# Exploring an antibody Fv against a DUF4440 protein

The target is a DUF4440 domain-containing protein from Gammaproteobacteria. The site spans one face of a helix and the neighbouring strands, where charged side chains surround a few hydrophobic ones.

Target sequence: MESHAVKEIIEAEEKLKTAMLNSDTIAFQDLLSDDLVFINHLGHRTSKQDDIALHSSGLLVIKSIRYHDFQVVPQKNVVLVYVNAEIKGSYNGALANGEFAFSRVWTKCKGNWQVISAHSTVITKTNC

Starting Fv: VH: QVQLQESGPGLVKPSETLSLTCTVSGFIPKFLLIHWVRQAPGKGLEWLGVINTDGLKDYNTPFTSRLTISVDTSKNQFSLKLSSVTAADTAVYYCAREDGLALDHWGQGTLVTVSS VL: EIVLTQSPDFQSVTPKEKVTITCRASQSVVQALHWYQQKPDQSPKLLIKHIDILESGIPSRFSGSGSGTDFTLTINSLEAEDAATYYCQQSMSKHATFGQGTKLEIK

Predicted complex (target, then binder):
Amino acid sequence: MESHAVKEIIEAEEKLKTAMLNSDTIAFQDLLSDDLVFINHLGHRTSKQDDIALHSSGLLVIKSIRYHDFQVVPQKNVVLVYVNAEIKGSYNGALANGEFAFSRVWTKCKGNWQVISAHSTVITKTNC
Amino acid sequence: QVQLQESGPGLVKPSETLSLTCTVSGFIPKFLLIHWVRQAPGKGLEWLGVINTDGLKDYNTPFTSRLTISVDTSKNQFSLKLSSVTAADTAVYYCAREDGLALDHWGQGTLVTVSS
Amino acid sequence: EIVLTQSPDFQSVTPKEKVTITCRASQSVVQALHWYQQKPDQSPKLLIKHIDILESGIPSRFSGSGSGTDFTLTINSLEAEDAATYYCQQSMSKHATFGQGTKLEIK
């Protein structure tokens, strides 16, 4: 039987995806921990406010996301998520398409699930 | 609530191209993922491919040389073309929306018969 | 390709009976396993997503269980309207696949 936390995280992950597609920074305020550290695909460490600023400024626009290899792994105090994403988007007006492997760590804070750690890596394909 | 409806010719001659349209109506989400699935008479479901509103697509391996899936975002229409058809391509063709990784809305399906 | 194998292919059942249908995946699909009902001459309908999450409007007599490679759809007290073909489907891979189907008939 799946735990209650797994169902909640599947729902939270869908909210996060929707927030990225809509650049919904209000949703990011709720879904991201103030202590978030995100290591992006270039190896840069970014904060919650850095991530929000990329979306709010319009520098990063995500046009589509399709997930595969989605996995939810509950632990005692956190829930781990692993997912691969096909993303189309733009950065500073230029096409920025790719496929990425994400890991996210969710923790429950005051009754709400929030991402406290995330990492992304480019998935390189030899053929298109 | 989103609604899907397939349309197409019903009868296609062997070696010709089967062409179908899935029209999306009702409450239309900003970002759609549309799958094509077919079912030969008396048989199970066979996945053909997927496309989103921005043109991201993927095809089931046996169909990569014959299948083209496309989208016209101005009309909320998704199209399927299958070339060089044979009797084995006779089936009911469905379009279905993916949400949360599951296919939560399906069209009514349209039968296509490949016959001389 | 992830192959899904359902069992049984066919089952004749009596109303109010408990019915179980199994789905075995050729490799782990973790939580990405969904169940559909298809009544005669109708399109498929999503019943259960992610192993055990009932879709809105689906009766509580339907439930799902399992993990990894072995999954079960259960109908706790079969009703006549449940006569249909049932399919499992995985969304772990970029290429979705369906089980071959399990047909339930009322006796």
């Amino acid at each position: 039987m799946e735990s209650h936390a797994v169902k909640e995280i599947i729902e939270a992950e869908e909210k996060l995806k929707t927030a990225m597609l809509n650049s919904d920074t209000i949703a990011f305020q709720d879904l991201l921990s103030d202590d978030l550290v995100f290591i992006n695909h270039l190896g840069h460490r970014t904060s919650k406010q850095d991530d929000i600023a990329l979306h709010s400024s319009g520098l990063l626009v995500i046009k589509s996301i399709r997930y595969h290899d989605f996995q939810v792994v509950p632990q005692k105090n956190v829930v781990l998520v692993y997912v691969n994403a096909e993303i189309k988007g733009s950065y500073n007006g230029a096409l920025a398409n790719g496929e990425f492997a994400f890991s996210r760590v969710w923790t429950k804070c005051k009754g709400n699930w929030q991402v406290i750690s995330a990492h992304s890596t480019v998935i390189t394909k030899t053929n298109c | 609530q989103v609604q899907l409806q397939e349309s197409g010719p019903g009868l296609v001659k062997p070696s010709e191209t089967l062409s179908l349209t899935c029209t999306v109506s009702g409450f239309i989400p900003k970002f759609l993922l549309i799958h094509w699935v077919r079912q030969a008479p008396g048989k199970g479901l066979e996945w053909l491919g997927v496309i989103n509103t921005d043109g991201l697509k993927d095809y089931n391996t046996p169909f990569t040389s014959r299948l083209t899936i496309s989208v016209d975002t101005s009309k909320n229409q998704f199209s399927l073309k299958l070339s060089s058809v044979t009797a084995a391509d006779t089936a009911v063709y469905y379009c279905a929306r993916e949400d949360g990784l599951a296919l939560d809305h399906w069209g009514q399906g349209t039968l296509v018969t490949v016959s001389s | 390709e992830i192959v899904l194998t359902q069992s049984p292919d066919f089952q004749s059942v009596t109303p109010k009976e408990k019915v179980t249908i199994t789905c075995r995946a050729s490799q782990s699909v973790v939580q990405a396993l969904h169940w559909y009902q298809q009544k005669p001459d109708q399109s498929p309908k999503l019943l259960i997503k992610h192993i055990d999450i009932l879709e809105s409007g689906i009766p509580s007599r339907f439930s799902g269980s399992g993990s990894g490679t072995d999954f079960t759809l259960t109908i706790n007290s079969l009703e006549a309207e449940d006569a249909a073909t049932y399919y499992c489907q995985q969304s772990m891979s970029k290429h979705a696949t369906f089980g071959q189907g399990t047909k339930l008939e009322i006796k």

Residues are numbered sequentially along each chain, not by an antibody scheme. Nothing here is measured: all structures and outcomes are computed predictions. Each step mutates the working design, meaning the best design so far.

## Step 1: light-chain I51L

How does the light-chain I51L variant compare with the starting design in affinity?

It is predicted to fall far short. This CDR-L2 isoleucine has no consistent contact with the target, yet with leucine the antibody cannot be placed reliably. The contacts do not explain the loss, though isoleucine may help shape the loop. The starting Fv remains the working design.

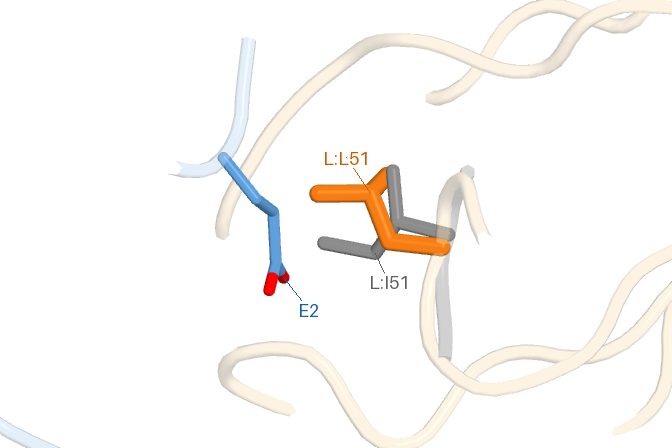
Light-chain I51L near target E2, with the old side chain in gray, the new one in orange and the target in blue. Here and below, any dashes link polar atoms that lie close in one sampled model; a bond that most other predictions lack is treated as absent in the text.

## Step 2: heavy-chain L33W

Does heavy-chain L33W compromise binding relative to the working design?

Yes, predicted binding suffers badly. The CDR-H1 leucine rests against target R66, whereas tryptophan yields no trustworthy complex. Its double ring is probably too bulky for the space beside that arginine, and leucine stays.

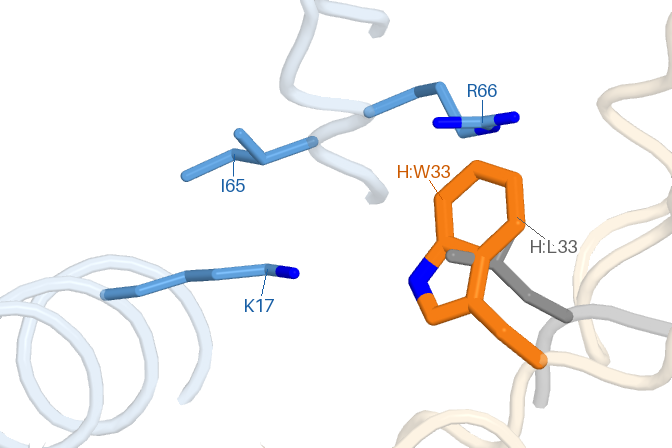
Heavy-chain L33W with target K17, I65 and R66.

## Step 3: light-chain Q31N

Does the light-chain Q31N variant show enhanced affinity?

No, its computed affinity is greatly diminished. The CDR-L1 glutamine lies against target V72 and hydrogen-bonds to its backbone. With asparagine, no convincing binding arrangement emerges, perhaps because the same amide on a shorter side chain cannot reach that backbone. Glutamine is retained.

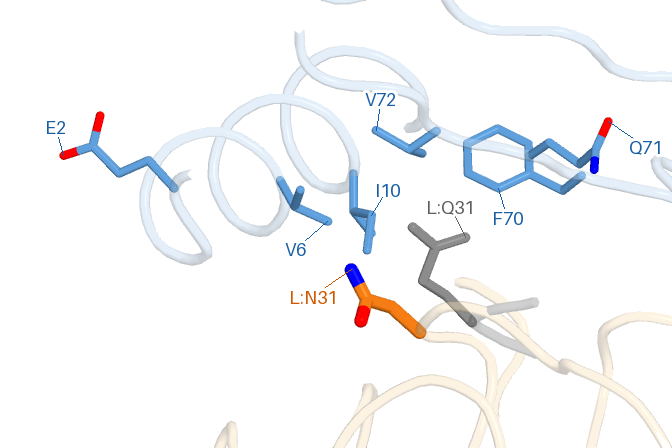
Light-chain Q31N with target residues including F70, Q71 and V72.

## Step 4: heavy-chain G100E

After heavy-chain G100E, how well does the antibody bind?

Probably better than before, according to the prediction. Glycine in CDR-H3 only grazes target E14, while glutamate settles against both I10 and E14 on the target helix. The added packing seems to outweigh the cost of bringing two acids together. The mutation joins the working design.

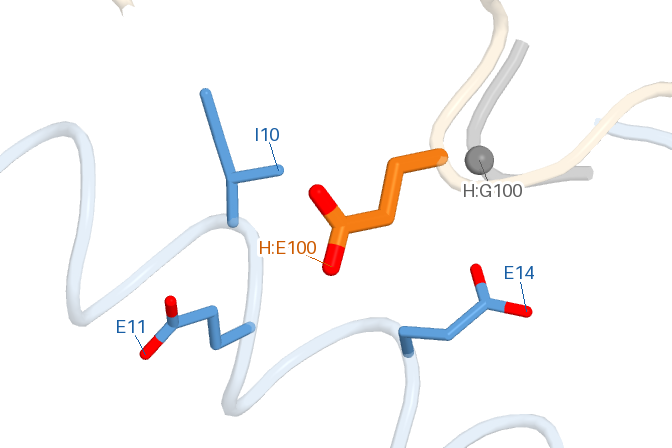
Heavy-chain G100E with target I10, E11 and E14.

## Step 5: heavy-chain D54A

Does heavy-chain D54A make the association less stable?

No, modelled stability is about the same. The CDR-H2 aspartate leans on target K63 and has a backbone hydrogen bond with target K88, while alanine only brushes these two and target S64. Elsewhere, heavy-chain L56 gains contact with target R66 as heavy-chain E98 loses its salt bridge to that arginine. These shifts may roughly cancel, and the working design keeps aspartate.

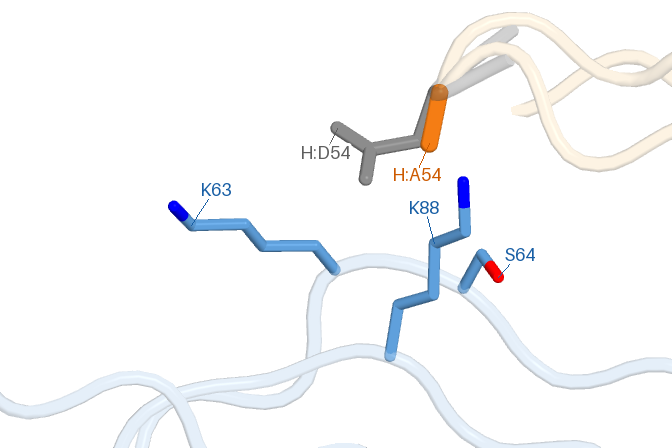
Heavy-chain D54A with target K63, S64 and K88.

## Step 6: heavy-chain D54S

How does heavy-chain D54S compare with the working design in affinity?

It falls far short in the prediction. Aspartate's contacts with target K63 and K88 give way to a complex too uncertain to interpret. Lost charge alone cannot account for this, since alanine is tolerated, and the cause remains unclear. Serine is set aside.

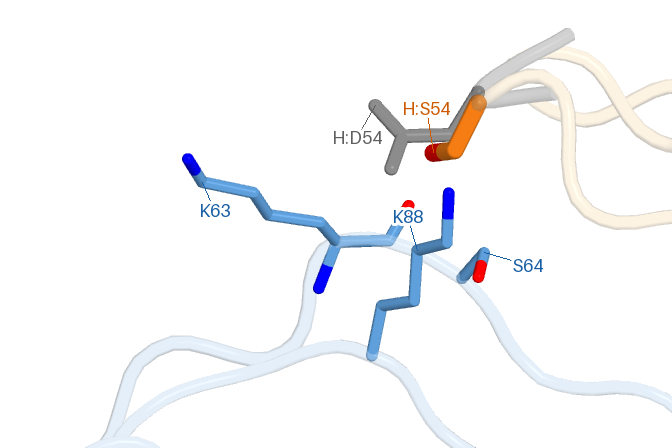
Heavy-chain D54S with target K63, S64 and K88.

## Step 7: light-chain M92Y

Does light-chain M92Y compromise binding?

No, it is a large predicted improvement. In CDR-L3, both residues sit against target D69 and share a backbone-to-backbone hydrogen bond with it. Heavy-chain D54 gains a salt bridge to target K88. Meanwhile, heavy-chain E98 loses its bridge to target R66, and packing lapses between heavy-chain L101 and target Y67 and between light-chain K94 and target E86.

These exchanges do not readily explain so large a gain, although the rigid ring may steady the loop. Tyrosine is carried forward.

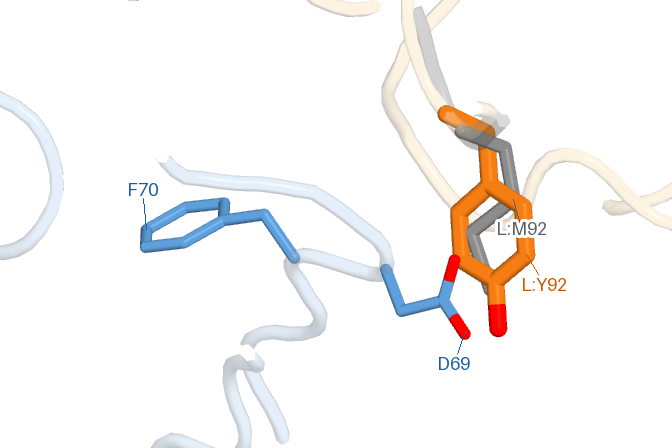
Light-chain M92Y with target D69 and F70.

## Step 8: light-chain Q31I

Does light-chain Q31I enhance affinity over the working design?

No, predicted affinity is diminished. The antibody docks differently: where glutamine holds target V72, isoleucine meets target G58 and L59, and its backbone bonds to that of target S57. Together with the asparagine result, this suggests that the V72 contact needs both length and a polar tip. Glutamine stays.

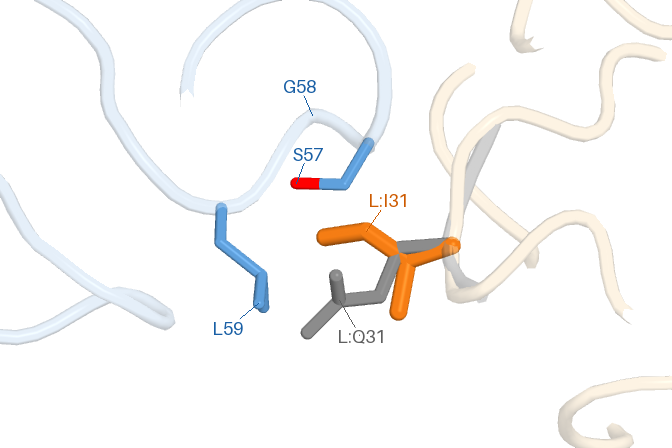
Light-chain Q31I with target S57, G58 and L59.

## Step 9: heavy-chain N52D

How well does the antibody bind after heavy-chain N52D?

It is expected to bind better. This CDR-H2 position keeps its hydrogen bond to target S64. Heavy-chain E100 gains a backbone hydrogen bond with target E14, though it also approaches the negative charge of target E11. Aspartate preserves asparagine's shape, and its charge may suit a region bearing target K63, R66 and K88, even without a salt bridge of its own. The working design adopts it.

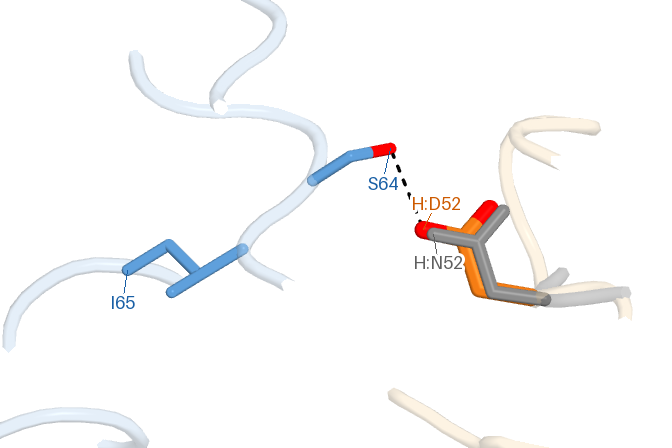
Heavy-chain N52D with target S64 and I65.

## Step 10: heavy-chain D99T

Does heavy-chain D99T destabilize the complex?

No, computed stability hardly changes. The CDR-H3 aspartate sits near another acid, target E14, whereas neutral threonine packs against it. Heavy-chain E100 also ceases to crowd target E11. Easing these apparent repulsions brings no clear benefit, so they may cost little, and aspartate remains.

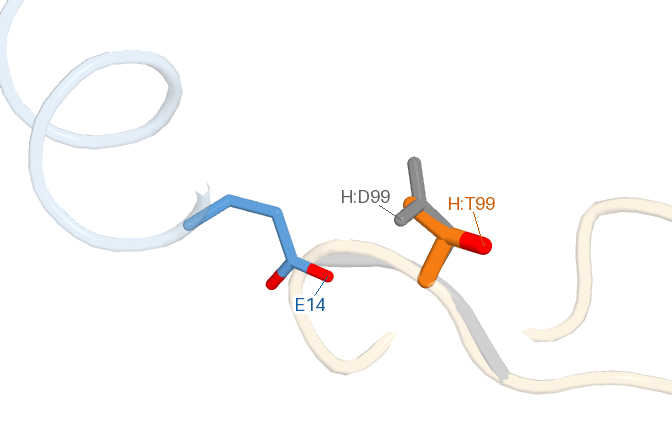
Heavy-chain D99T with target E14.

## Step 11: heavy-chain D54A

How does heavy-chain D54A compare in affinity with the present working design?

The two match closely in the prediction. Alanine gives up the salt bridge that aspartate now makes with target K88, but preserves the backbone hydrogen bond to it and the contact with target K63. The bridge therefore appears to add little, as is common for exposed charge pairs. The working design is unchanged.

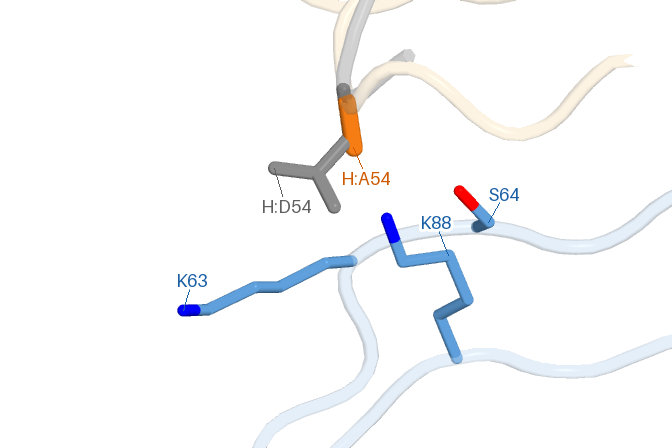
Heavy-chain D54A beside target K63, S64 and K88.

## Step 12: light-chain V30S

Does light-chain V30S compromise binding?

No, it is predicted to match the working design. Serine in CDR-L1 touches target Q71 just as valine does, although neighbouring light-chain Q31 loses its packing and hydrogen bond with target V72. That tempers the earlier inference: losing the V72 contact may not be the whole reason glutamine is hard to replace. Valine is kept.

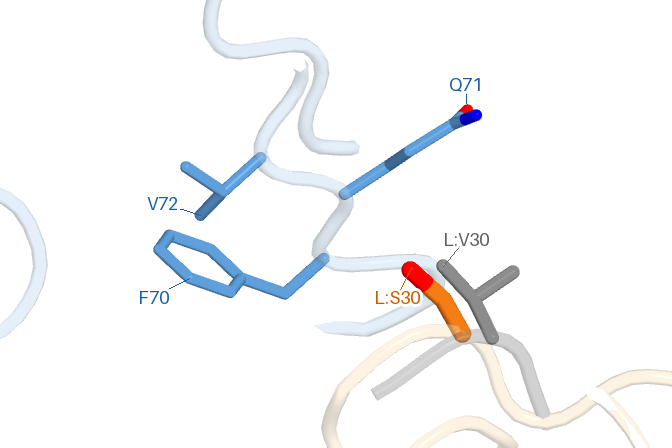
Light-chain V30S with target F70, Q71 and V72.

## Step 13: light-chain K94W

Does the light-chain K94W variant show enhanced affinity?

No, modelled affinity drops sharply. The CDR-L3 lysine lies along target H68, forms a salt bridge with target E99 and has a backbone hydrogen bond with target R66. Tryptophan leaves the antibody without a dependable placement, plausibly because a bulky neutral ring cannot replace a flexible positive chain. Lysine stays.

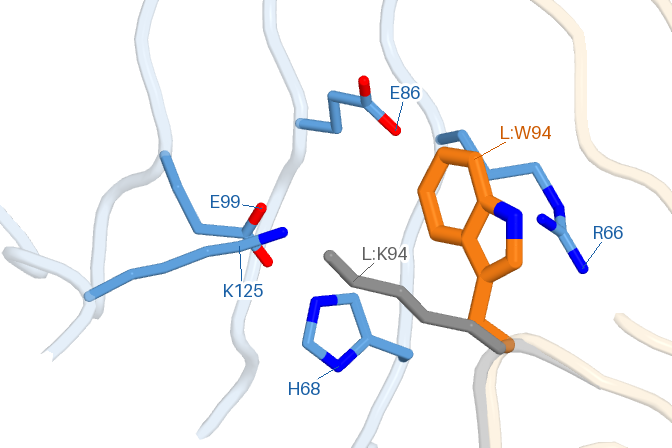
Light-chain K94W with target R66, H68, E86, E99 and K125.

## Step 14: heavy-chain D52Y

After heavy-chain D52Y, how well does the antibody bind?

It is expected to bind far less well. Tyrosine presses against target L21 and S64 but lacks aspartate's hydrogen bond to S64. Heavy-chain D54 loses its backbone hydrogen bond with target K88, while heavy-chain D58 gains a salt bridge to target R66. The large ring probably shifts CDR-H2 out of its fit, and aspartate is retained.

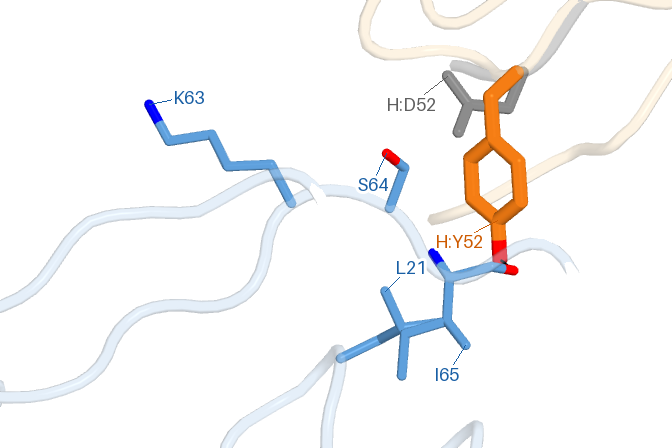
Heavy-chain D52Y with target L21, K63, S64 and I65.

## What does this target want from a binder?

The best design carries heavy-chain N52D + G100E and light-chain M92Y. It is predicted to bind far better than the start, with a confidently modelled interface.

Final Fv: VH: QVQLQESGPGLVKPSETLSLTCTVSGFIPKFLLIHWVRQAPGKGLEWLGVIDTDGLKDYNTPFTSRLTISVDTSKNQFSLKLSSVTAADTAVYYCAREDELALDHWGQGTLVTVSS VL: EIVLTQSPDFQSVTPKEKVTITCRASQSVVQALHWYQQKPDQSPKLLIKHIDILESGIPSRFSGSGSGTDFTLTINSLEAEDAATYYCQQSYSKHATFGQGTKLEIK

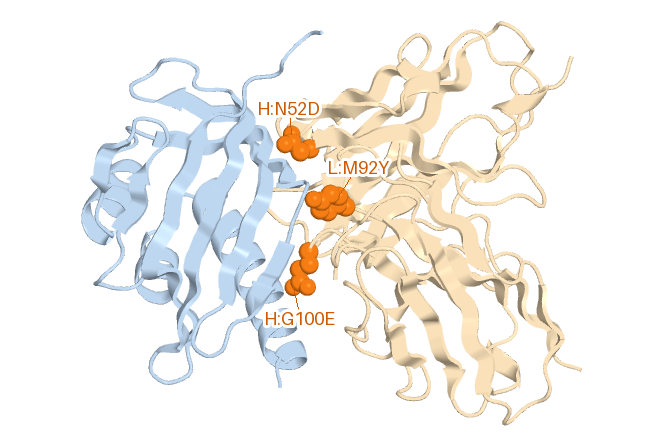
The whole final complex, with the target in pale blue, the antibody in pale orange and the side chains that differ from the start as orange spheres.

The predictions favor tyrosine at light-chain 92 against target D69, a compact acidic hydrogen-bonding residue at heavy-chain 52 facing target S64, and glutamate over glycine at heavy-chain 100 to reach the target helix. They also favor keeping the long amide of light-chain Q31 near target V72 and the positive charge of light-chain K94 near target E99.

There is some latitude for alanine at heavy-chain 54, threonine at heavy-chain 99 and serine at light-chain 30, none of which brings a predicted gain. The predictions argue against the large aromatics tried at heavy-chain 33 and 52 and light-chain 94. They also disfavor heavy-chain D54S and light-chain I51L, so even a modest substitution needs checking, including where the residue makes no steady contact with the target.